Mutation by mutation: a minibinder against a CobW C-terminal domain-containing protein

The target is the CobW C-terminal domain-containing protein from Paracoccus methylarcula, possibly one domain of it.

Target sequence: MPVPARGHVPTPAPHGQFASLLLTPDGLVDAEGLAQALAGDPDITRAKGFVPTRTGLALLHVVGHRNSVEAATGDHPVGVVCIGLKGRLDPARLNRAMSDAEAAVRPVS

Starting binder, 82 residues: MEYAYADFHFEFFGGDIIGAAQFYDKNDNELLTVSSDADKGLEVDYVKIEDPNLSKKKAKKLIKIAKKAIKKEYKKRLKKKQ

Here is the predicted structure of the unmutated complex.
Amino acid sequence: MPVPARGHVPTPAPHGQFASLLLTPDGLVDAEGLAQALAGDPDITRAKGFVPTRTGLALLHVVGHRNSVEAATGDHPVGVVCIGLKGRLDPARLNRAMSDAEAAVRPVS
Amino acid sequence: MEYAYADFHFEFFGGDIIGAAQFYDKNDNELLTVSSDADKGLEVDYVKIEDPNLSKKKAKKLIKIAKKAIKKEYKKRLKKKQ
């Protein structure tokens, strides 16, 4: 929703409004791998969320090209919210990034 | 008068708020994107200069304005939810 600058007349809604997408894991996640994949996605402005890992719940932050993963404190809903421009967020690609991160934790044996 | 309008997006998830804003000139050219985490005070920790013709001096000024604008818009939206 566009908001005019101080002293400006409101303009029509611009192109490229923001949208969000929630990624929900089905199991344990390689949080570092997921964070790196999301940080490499040029269509994500930022992402934040909580994923289960082998060592407990992790807090994932992606801000532009940077990422971090740290141990979560307290109780949190599981999932990663991605924010980007509407029409540029690709649900199939982003959900695949989550699935790949889940597969990376499961040993192949 | 550094921008004409902005588009704001705030996302609530488990009590946390993520905010983003994109700033435009009067010709609808993208100038600047900022984003913040809603932990104390919506501190802006993401800045992307969208306009390649924006000078470093003008960009610094616009970033300062943008940081204040996203906090102001967040507080405005909180008041409307009451």

Nothing here was measured at the bench: the structures and the binding outcomes are all computed predictions.

When G19L + E73D is introduced into the starting binder, predicted binding to the target holds about steady. Binder residue 19 is in strand 2 and has no lasting target contact as G or L. Binder E73, on the helix, only grazes target V3, and the shorter D73 loses even that. Nearby, binder E11 trades target S20 for I83, and D7 loses its side-chain H-bond to the backbone of target F18. The likely reason for so little change is that neither position does much at the interface. The starting binder stays the working design.

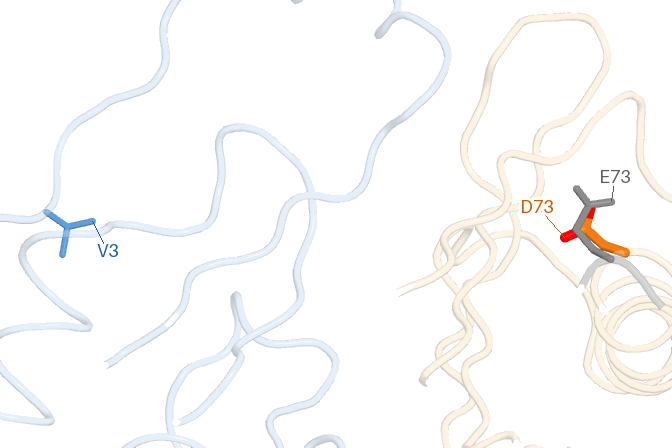
Close-up of E73D, with the old side chain gray, the new one orange and target V3 blue. Here and below, any dashes link polar atoms that lie close in one sampled model; a bond that most other predictions lack is treated as absent in the text.

If E11H + Y46I + I70A is engineered into this binder, the target is predicted to find it a tighter partner. In strand 1, H11 keeps what E11 had: an H-bond to target S20 and packing on S20 and V81. In strand 4, Y46 packs on target T45, V63 and G64; I46 gives that up, and its backbone H-bonds to target R66 instead. Residue 70, on the helix, touches nothing either way. The pose shifts, and binder H9 gains an H-bond to target S20, while binder D45 loses its salt bridge to target R46. A plausible reading is that the new pose suits the strands better, but three mutations arrive together and none can be singled out. This candidate becomes the working design.

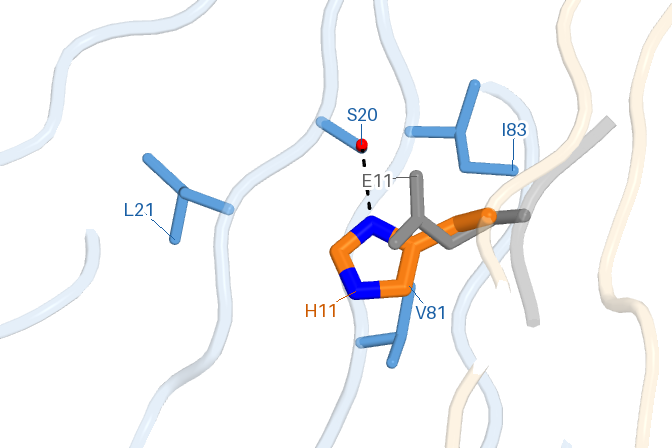
Close-up of E11H, with target S20, L21, V81 and I83.

A change is made to the binder: H11E + Q22R + I46Y. The predicted outcome for binding is a decline. Two of these undo mutations just adopted. E11 makes the same contacts with target S20 and V81 as H11 did, and Y46 returns to T45, V63 and G64 while its backbone bond to target R66 disappears. In strand 2, R22 still packs on target F18 and adds L85. The binder's D45 recovers its salt bridge to target R46, but H9 loses its H-bond to S20. The decline fits the idea that H11 and I46 belong to a better pose, though Q22R clouds the comparison. The working design is unchanged.

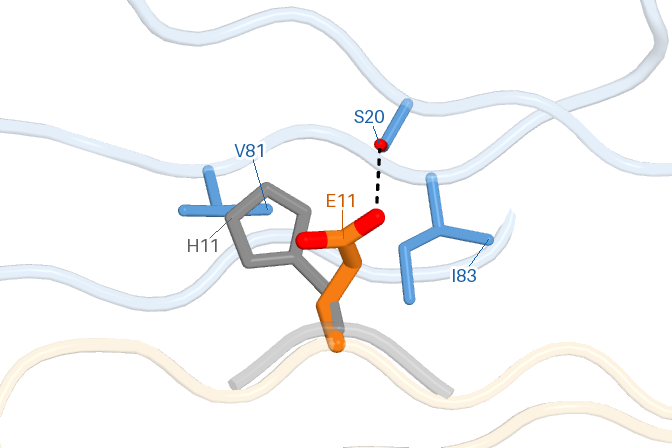
Close-up of H11E, the old binder laid onto the new pose, with target S20, V81 and I83.

Predicted affinity for the A20V + D45E variant goes up. Position 20 is in strand 2, where A20 reaches only target F18; V20 packs on F18, T45, R46 and I83. Position 45 is in strand 4, where D45 merely brushes target V63 and the longer E45 packs on it. Binder S35 also regains an H-bond to target R46, while H9 stops packing on S20. The gain probably reflects better filling of the space between the chains, with the credit shared by the pair. Both mutations are carried forward.

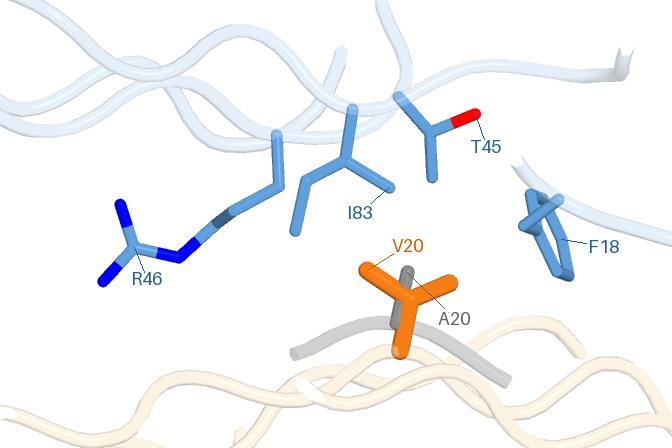
Close-up of A20V, with target F18, T45, R46 and I83.

Introducing N27I + E30K + D37G into the binder lowers its predicted affinity for the target, and by a large margin. The model no longer settles on a reliable placement, so the new contacts can't be read. In the working design, N27 and E30 are loop residues without lasting target contacts, whereas D37, in strand 3, forms salt bridges with target R46 and K48. Glycine has no charge to offer those two basic residues, which makes D37G the natural suspect, but the trio doesn't prove it. The working design stays put.

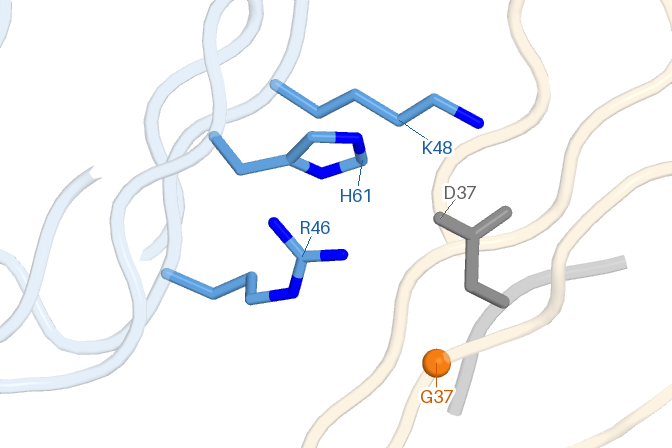
Close-up of D37G, the variant laid onto the earlier design's pose, with target R46, K48 and H61.

When Y24L + E45W is introduced into the working design, predicted binding declines. In strand 2, Y24 sits loosely by target H15 and G16, and L24 packs on H15. In strand 4, E45 packs on target V63, while W45 has only glancing contact with R46 and V63. The pose moves, costing binder H9 its H-bond to target S20 and F13 its packing on V78. Perhaps the bulky tryptophan fits poorly where glutamate sat well, though Y24L came along too. Neither mutation is kept.

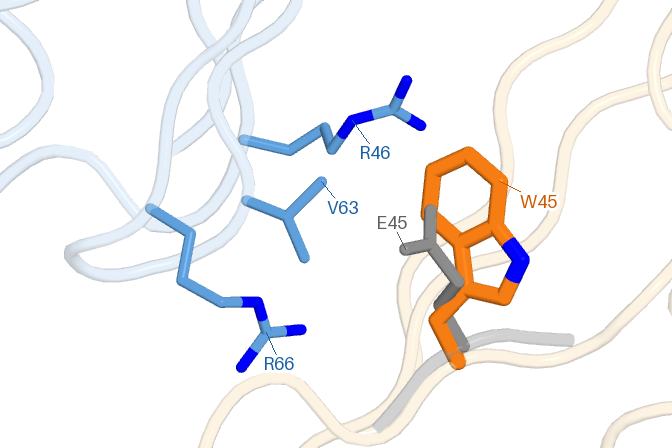
Close-up of E45W, with target R46, V63 and R66.

If V20K is engineered into this binder, the target is predicted to find it a far looser partner. This is a single mutation, so the blame is clear. V20 packs on target F18, T45, R46 and I83; with K20 there is no dependable pose to inspect. The likely trouble is a positive charge placed among nonpolar side chains and beside target R46, which is also positive. V20 remains in the working design.

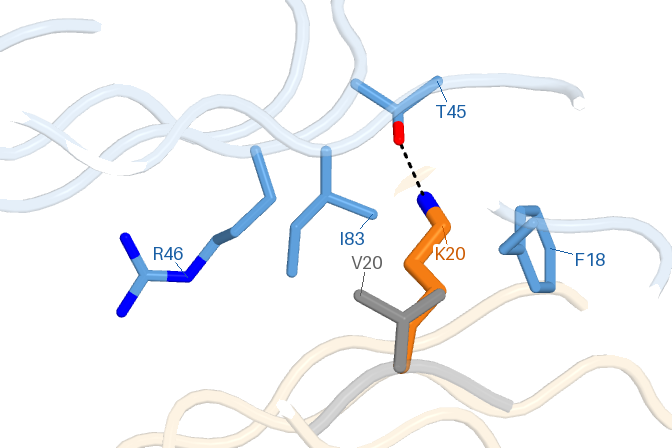
Close-up of V20K, with target F18, T45, R46 and I83.

A change is made to the binder: Q22L. The predicted outcome for binding is essentially no change. Residue 22, in strand 2, packs on target F18 both before and after. The one visible loss is next door, where binder I18 no longer packs on target V81. A reasonable inference is that F18, being aromatic and nonpolar, accepts leucine as readily as glutamine. With no gain, Q22 stays.

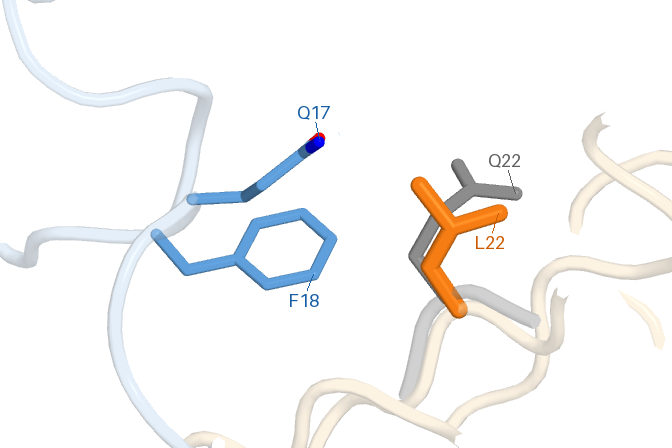
Close-up of Q22L, with target Q17 and F18.

Predicted affinity for the D16Y + E45P variant goes down, and steeply. D16, in strand 2, forms a salt bridge with target K48; Y16 packs on K48 and F50 but carries no charge to pair with the lysine. In strand 4, P45 loses E45's packing on target V63. The pose shifts, and the binder also loses D39's salt bridge to K48 and V47's packing on T45. Losing the acid and putting a strand-unfriendly proline at 45 could both hurt, and the pair can't be separated. The working design is retained.

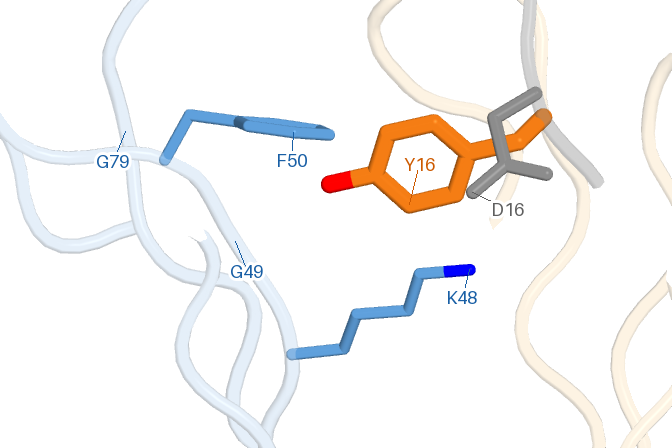
Close-up of D16Y, with target K48, G49, F50 and G79.

Introducing I18W + E45D into the binder lowers its predicted affinity for the target, again by a large margin. I18, in strand 2, packs on target K48, V81 and I83; W18 keeps all three and adds R46. D45 gives up E45's packing on target V63 and only skims R66. As the pose moves, binder H9 loses its H-bond to the backbone of target F18, and S35 loses its H-bond to R46. Tryptophan may simply be too large here, forcing neighbors out of place, but E45D is a second possible culprit. More contacts at one position did not mean a better candidate. I18 and E45 stay.

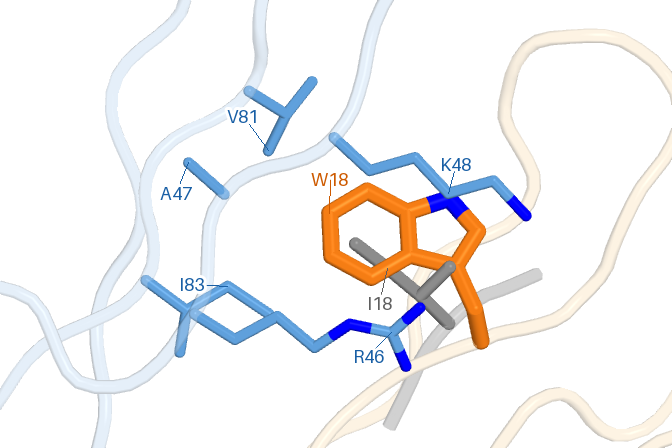
Close-up of I18W, with target R46, A47, K48, V81 and I83.

When I46V is introduced into the working design, predicted binding holds about steady. Residue 46, in strand 4, H-bonds to target R66 through its backbone, and V46 keeps that bond. Binder H9 also picks up packing on target S20. The small effect makes sense if the backbone does the work here and either nonpolar side chain is acceptable. I46 is kept.

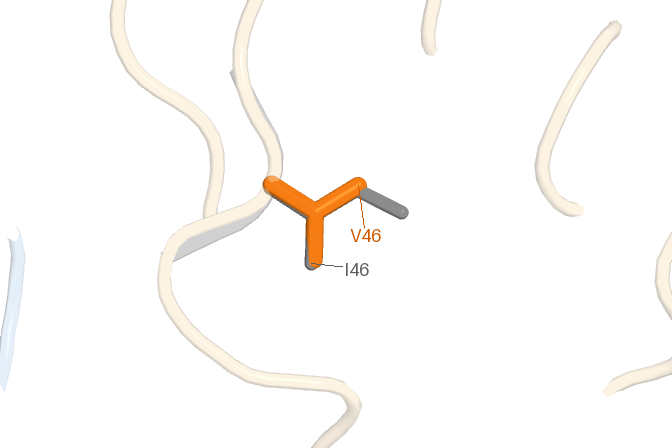
Close-up of I46V, the old binder laid onto the new pose, with no target residue near enough to be drawn.

If A21E + Q22N is engineered into this binder, the target is predicted to find it a looser partner. Both residues are in strand 2. A21 lightly touches target F18 and E21 doesn't; N22 still packs on F18, as Q22 did. The larger losses are nearby: D16's salt bridge to target K48 and V20's packing on R46. A charged side chain at 21 may be unwelcome near F18, but the pair leaves that open. The working design doesn't change.

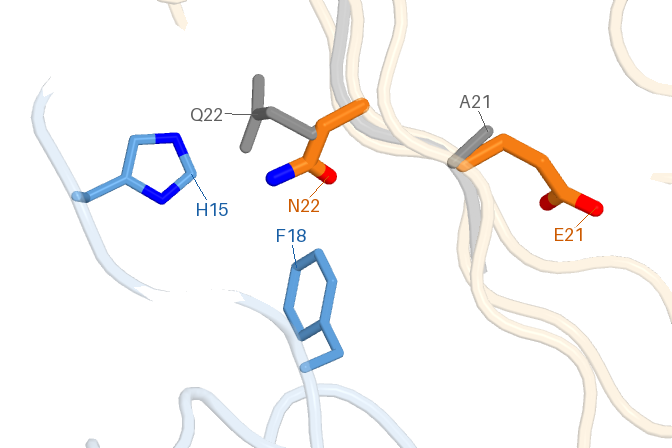
Close-up of Q22N and A21E, the old binder laid onto the new pose, with target H15 and F18.

A change is made to the binder: H9N + E45D. The predicted outcome for binding is a decline. H9, in strand 1, H-bonds to target S20 and to the backbone of F18, and packs on F18, A19 and I83. N9 keeps only the packing on F18. D45 drops back to light contact with target V63 and R66. Binder H11 swings onto F18, A19 and I83, losing its H-bond to S20. The smaller side chains probably reach less of the target, with the two effects mixed together. H9 and E45 remain.

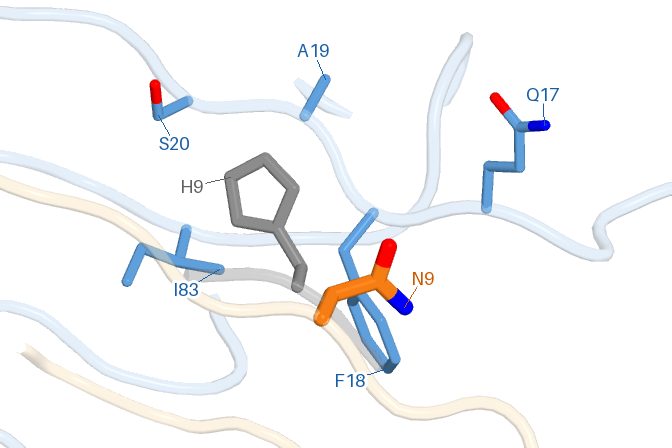
Close-up of H9N, with target Q17, F18, A19, S20 and I83.

Predicted affinity for the H9G + I46L variant stays about the same. That is surprising, because G9 has no side chain and barely grazes target F18, so every H9 contact is gone. L46 keeps the backbone H-bond to target R66. Binder H11 gains packing on A19 and I83 but leaves V81, and F13 lets go of V78. The contacts don't explain why this costs so little, especially after the previous candidate. The working design keeps H9 and I46.

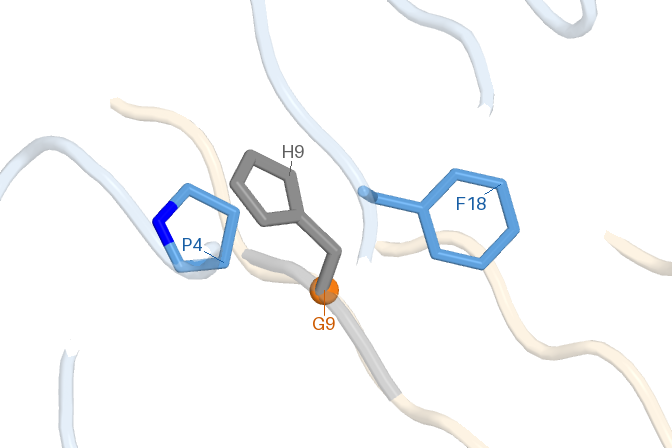
Close-up of H9G, the old binder laid onto the new pose, with target P4 and F18.

Introducing D16M + Y24D + E30S into the binder lowers its predicted affinity for the target. M16 packs on target K48, G49 and V81, but D16's salt bridge to K48 is gone. D24 loses Y24's light touch on H15 and G16, and loop residue 30 is away from the target either way. Binder H9 also loses its H-bond to S20. An uncharged side chain at 16 can't pair with the lysine, which may account for part of the decline; the other two mutations keep that from being certain. D16 stays in place.

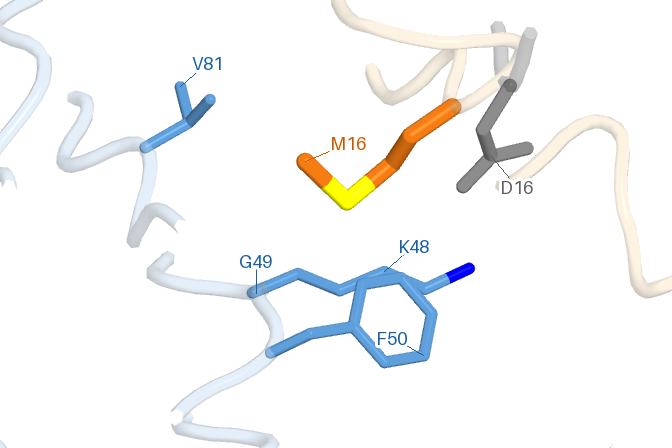
Close-up of D16M, with target K48, G49, F50 and V81.

When I18M + A21V + I46K is introduced into the working design, predicted binding declines sharply. The model finds no trustworthy pose, so only the earlier contacts can be described: I18 packs on target K48, V81 and I83, A21 lightly touches F18, and I46 H-bonds to R66 through its backbone. I46K brings a positive charge close to target R66, also positive, and that repulsion is one plausible cause. The trio doesn't isolate it. None of the three is adopted.

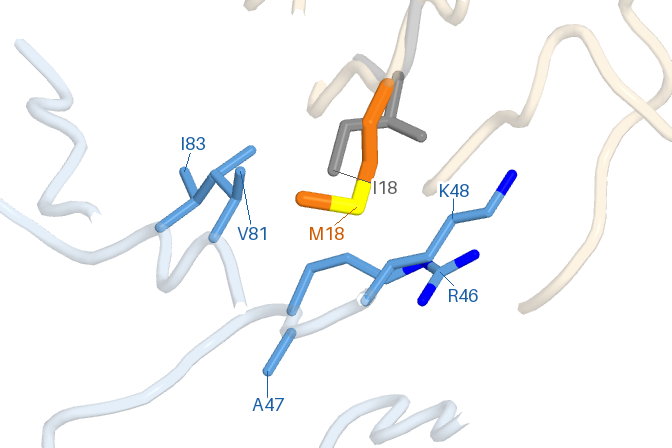
Close-up of I18M, the variant laid onto the earlier design's pose, with target R46, A47, K48, V81 and I83.

If D7G + G14A is engineered into this binder, the target is predicted to find it a looser partner. D7, in strand 1, packs on target G16, and G7 has no lasting contact. Loop residue 14 stays loosely near target P77 as G or A. The wider cost falls on binder H9, which loses both its H-bonds, to S20 and to the backbone of F18, plus its packing on A19. Glycine's flexibility may loosen the strand that carries H9, though G14A was changed as well. The working design stands.

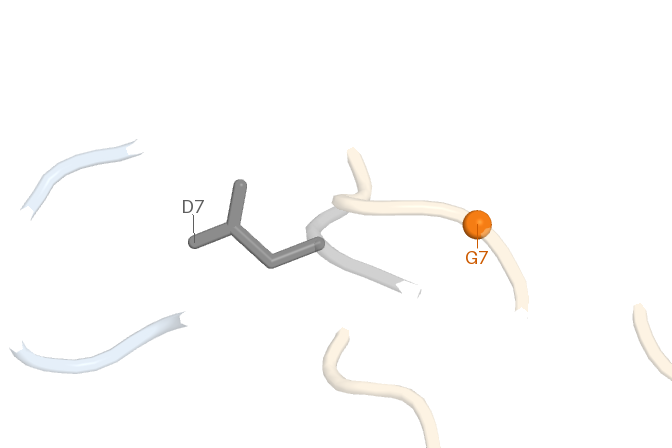
Close-up of D7G, the old binder laid onto the new pose, with no target residue near enough to be drawn.

A change is made to the binder: I17L. The predicted outcome for binding is an improvement. Residue 17 is in strand 2, and neither I nor L has a lasting target contact. The only listed difference is that binder H9 packs on target S20 again, and that same gain came with I46V without any clear benefit. So the contacts don't really explain this result; a subtle change in how the binder itself packs is possible, but that is a guess. L17 joins the working design.

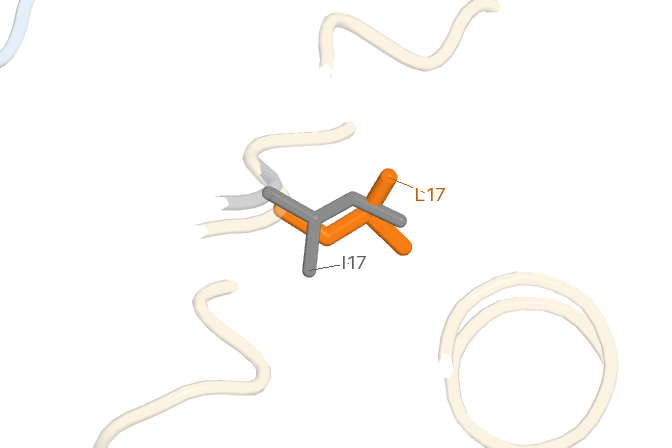
Close-up of I17L, the old binder laid onto the new pose, with no target residue near enough to be drawn.

Predicted affinity for the H11K + A38S + I49K variant stays about the same. K11 still packs on target S20 and V81 but loses H11's H-bond to S20. Residues 38, in a loop, and 49, in strand 4, have no lasting target contact before or after. Binder F13 gains packing on target G79, while I18 loses V81. The retained packing at 11 may be enough to offset the lost H-bond. The working design keeps H11, A38 and I49.

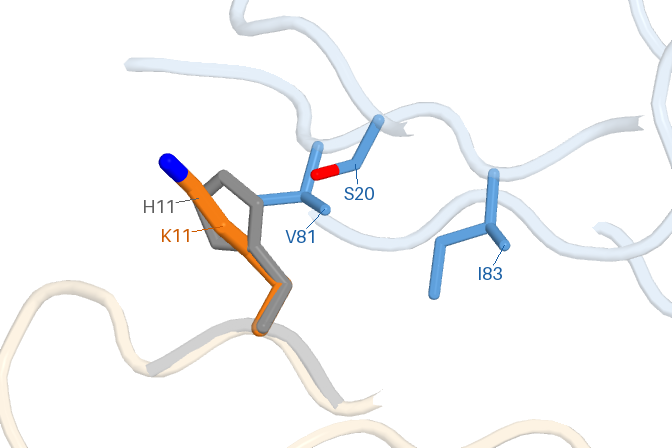
Close-up of H11K, with target S20, V81 and I83.

The overall best is therefore the I17L candidate, which differs from the starting binder by E11H, I17L, A20V, D45E, Y46I and I70A. It is predicted to bind far better than the start, with a confidently modelled interface.

Final binder sequence: MEYAYADFHFHFFGGDLIGVAQFYDKNDNELLTVSSDADKGLEVEIVKIEDPNLSKKKAKKLIKIAKKAAKKEYKKRLKKKQ

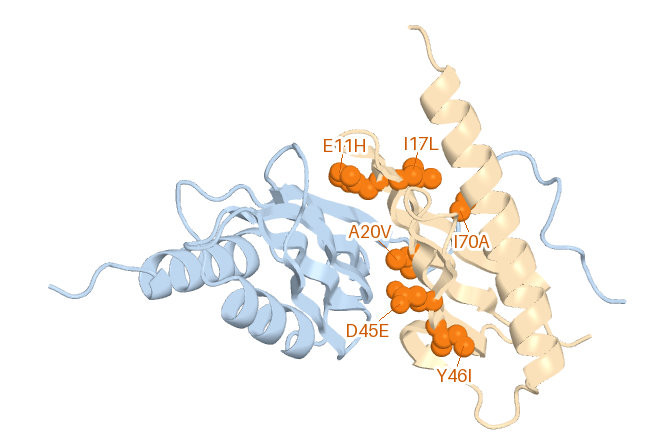
The whole final complex, target pale blue and binder pale orange, with the side chains that differ from the start shown as orange spheres.

So what does this target want, as far as the predictions go? They favor a nonpolar side chain at binder position 20, where valine meets target F18, T45, R46 and I83. Lysine there is the clearest thing to avoid, since it failed on its own. Position 18 faces target K48, V81 and I83, and isoleucine is the safe choice: the candidates with tryptophan or methionine fell far behind, though always with other mutations aboard.

Target R46 and K48 form a basic patch that calls for acids. D16, D37 and D39 all form salt bridges there in the final model. Every candidate that replaced D16 or D37 was predicted to be worse, again in combinations. Keep those charges unless there is a good reason to test one alone.

In strand 4, glutamate at 45 packs on target V63, and the candidates with W, P or D there all declined alongside other changes. At 46, the backbone bond to target R66 survives with I, V or L, so a nonpolar residue looks suitable; lysine and tyrosine appeared only in losing combinations.

Strand 1 is less settled. H11 bonds to target S20, yet lysine was tolerated in a mixed candidate, so the H-bond may not be essential. H9 makes many contacts, but N9 came with a decline and G9 with no clear change, so its value remains open. At 22, glutamine and leucine both suit target F18. Finally, I17L is a reminder that a residue with no target contact can still matter, and I18W that extra contacts don't guarantee a better predicted binder.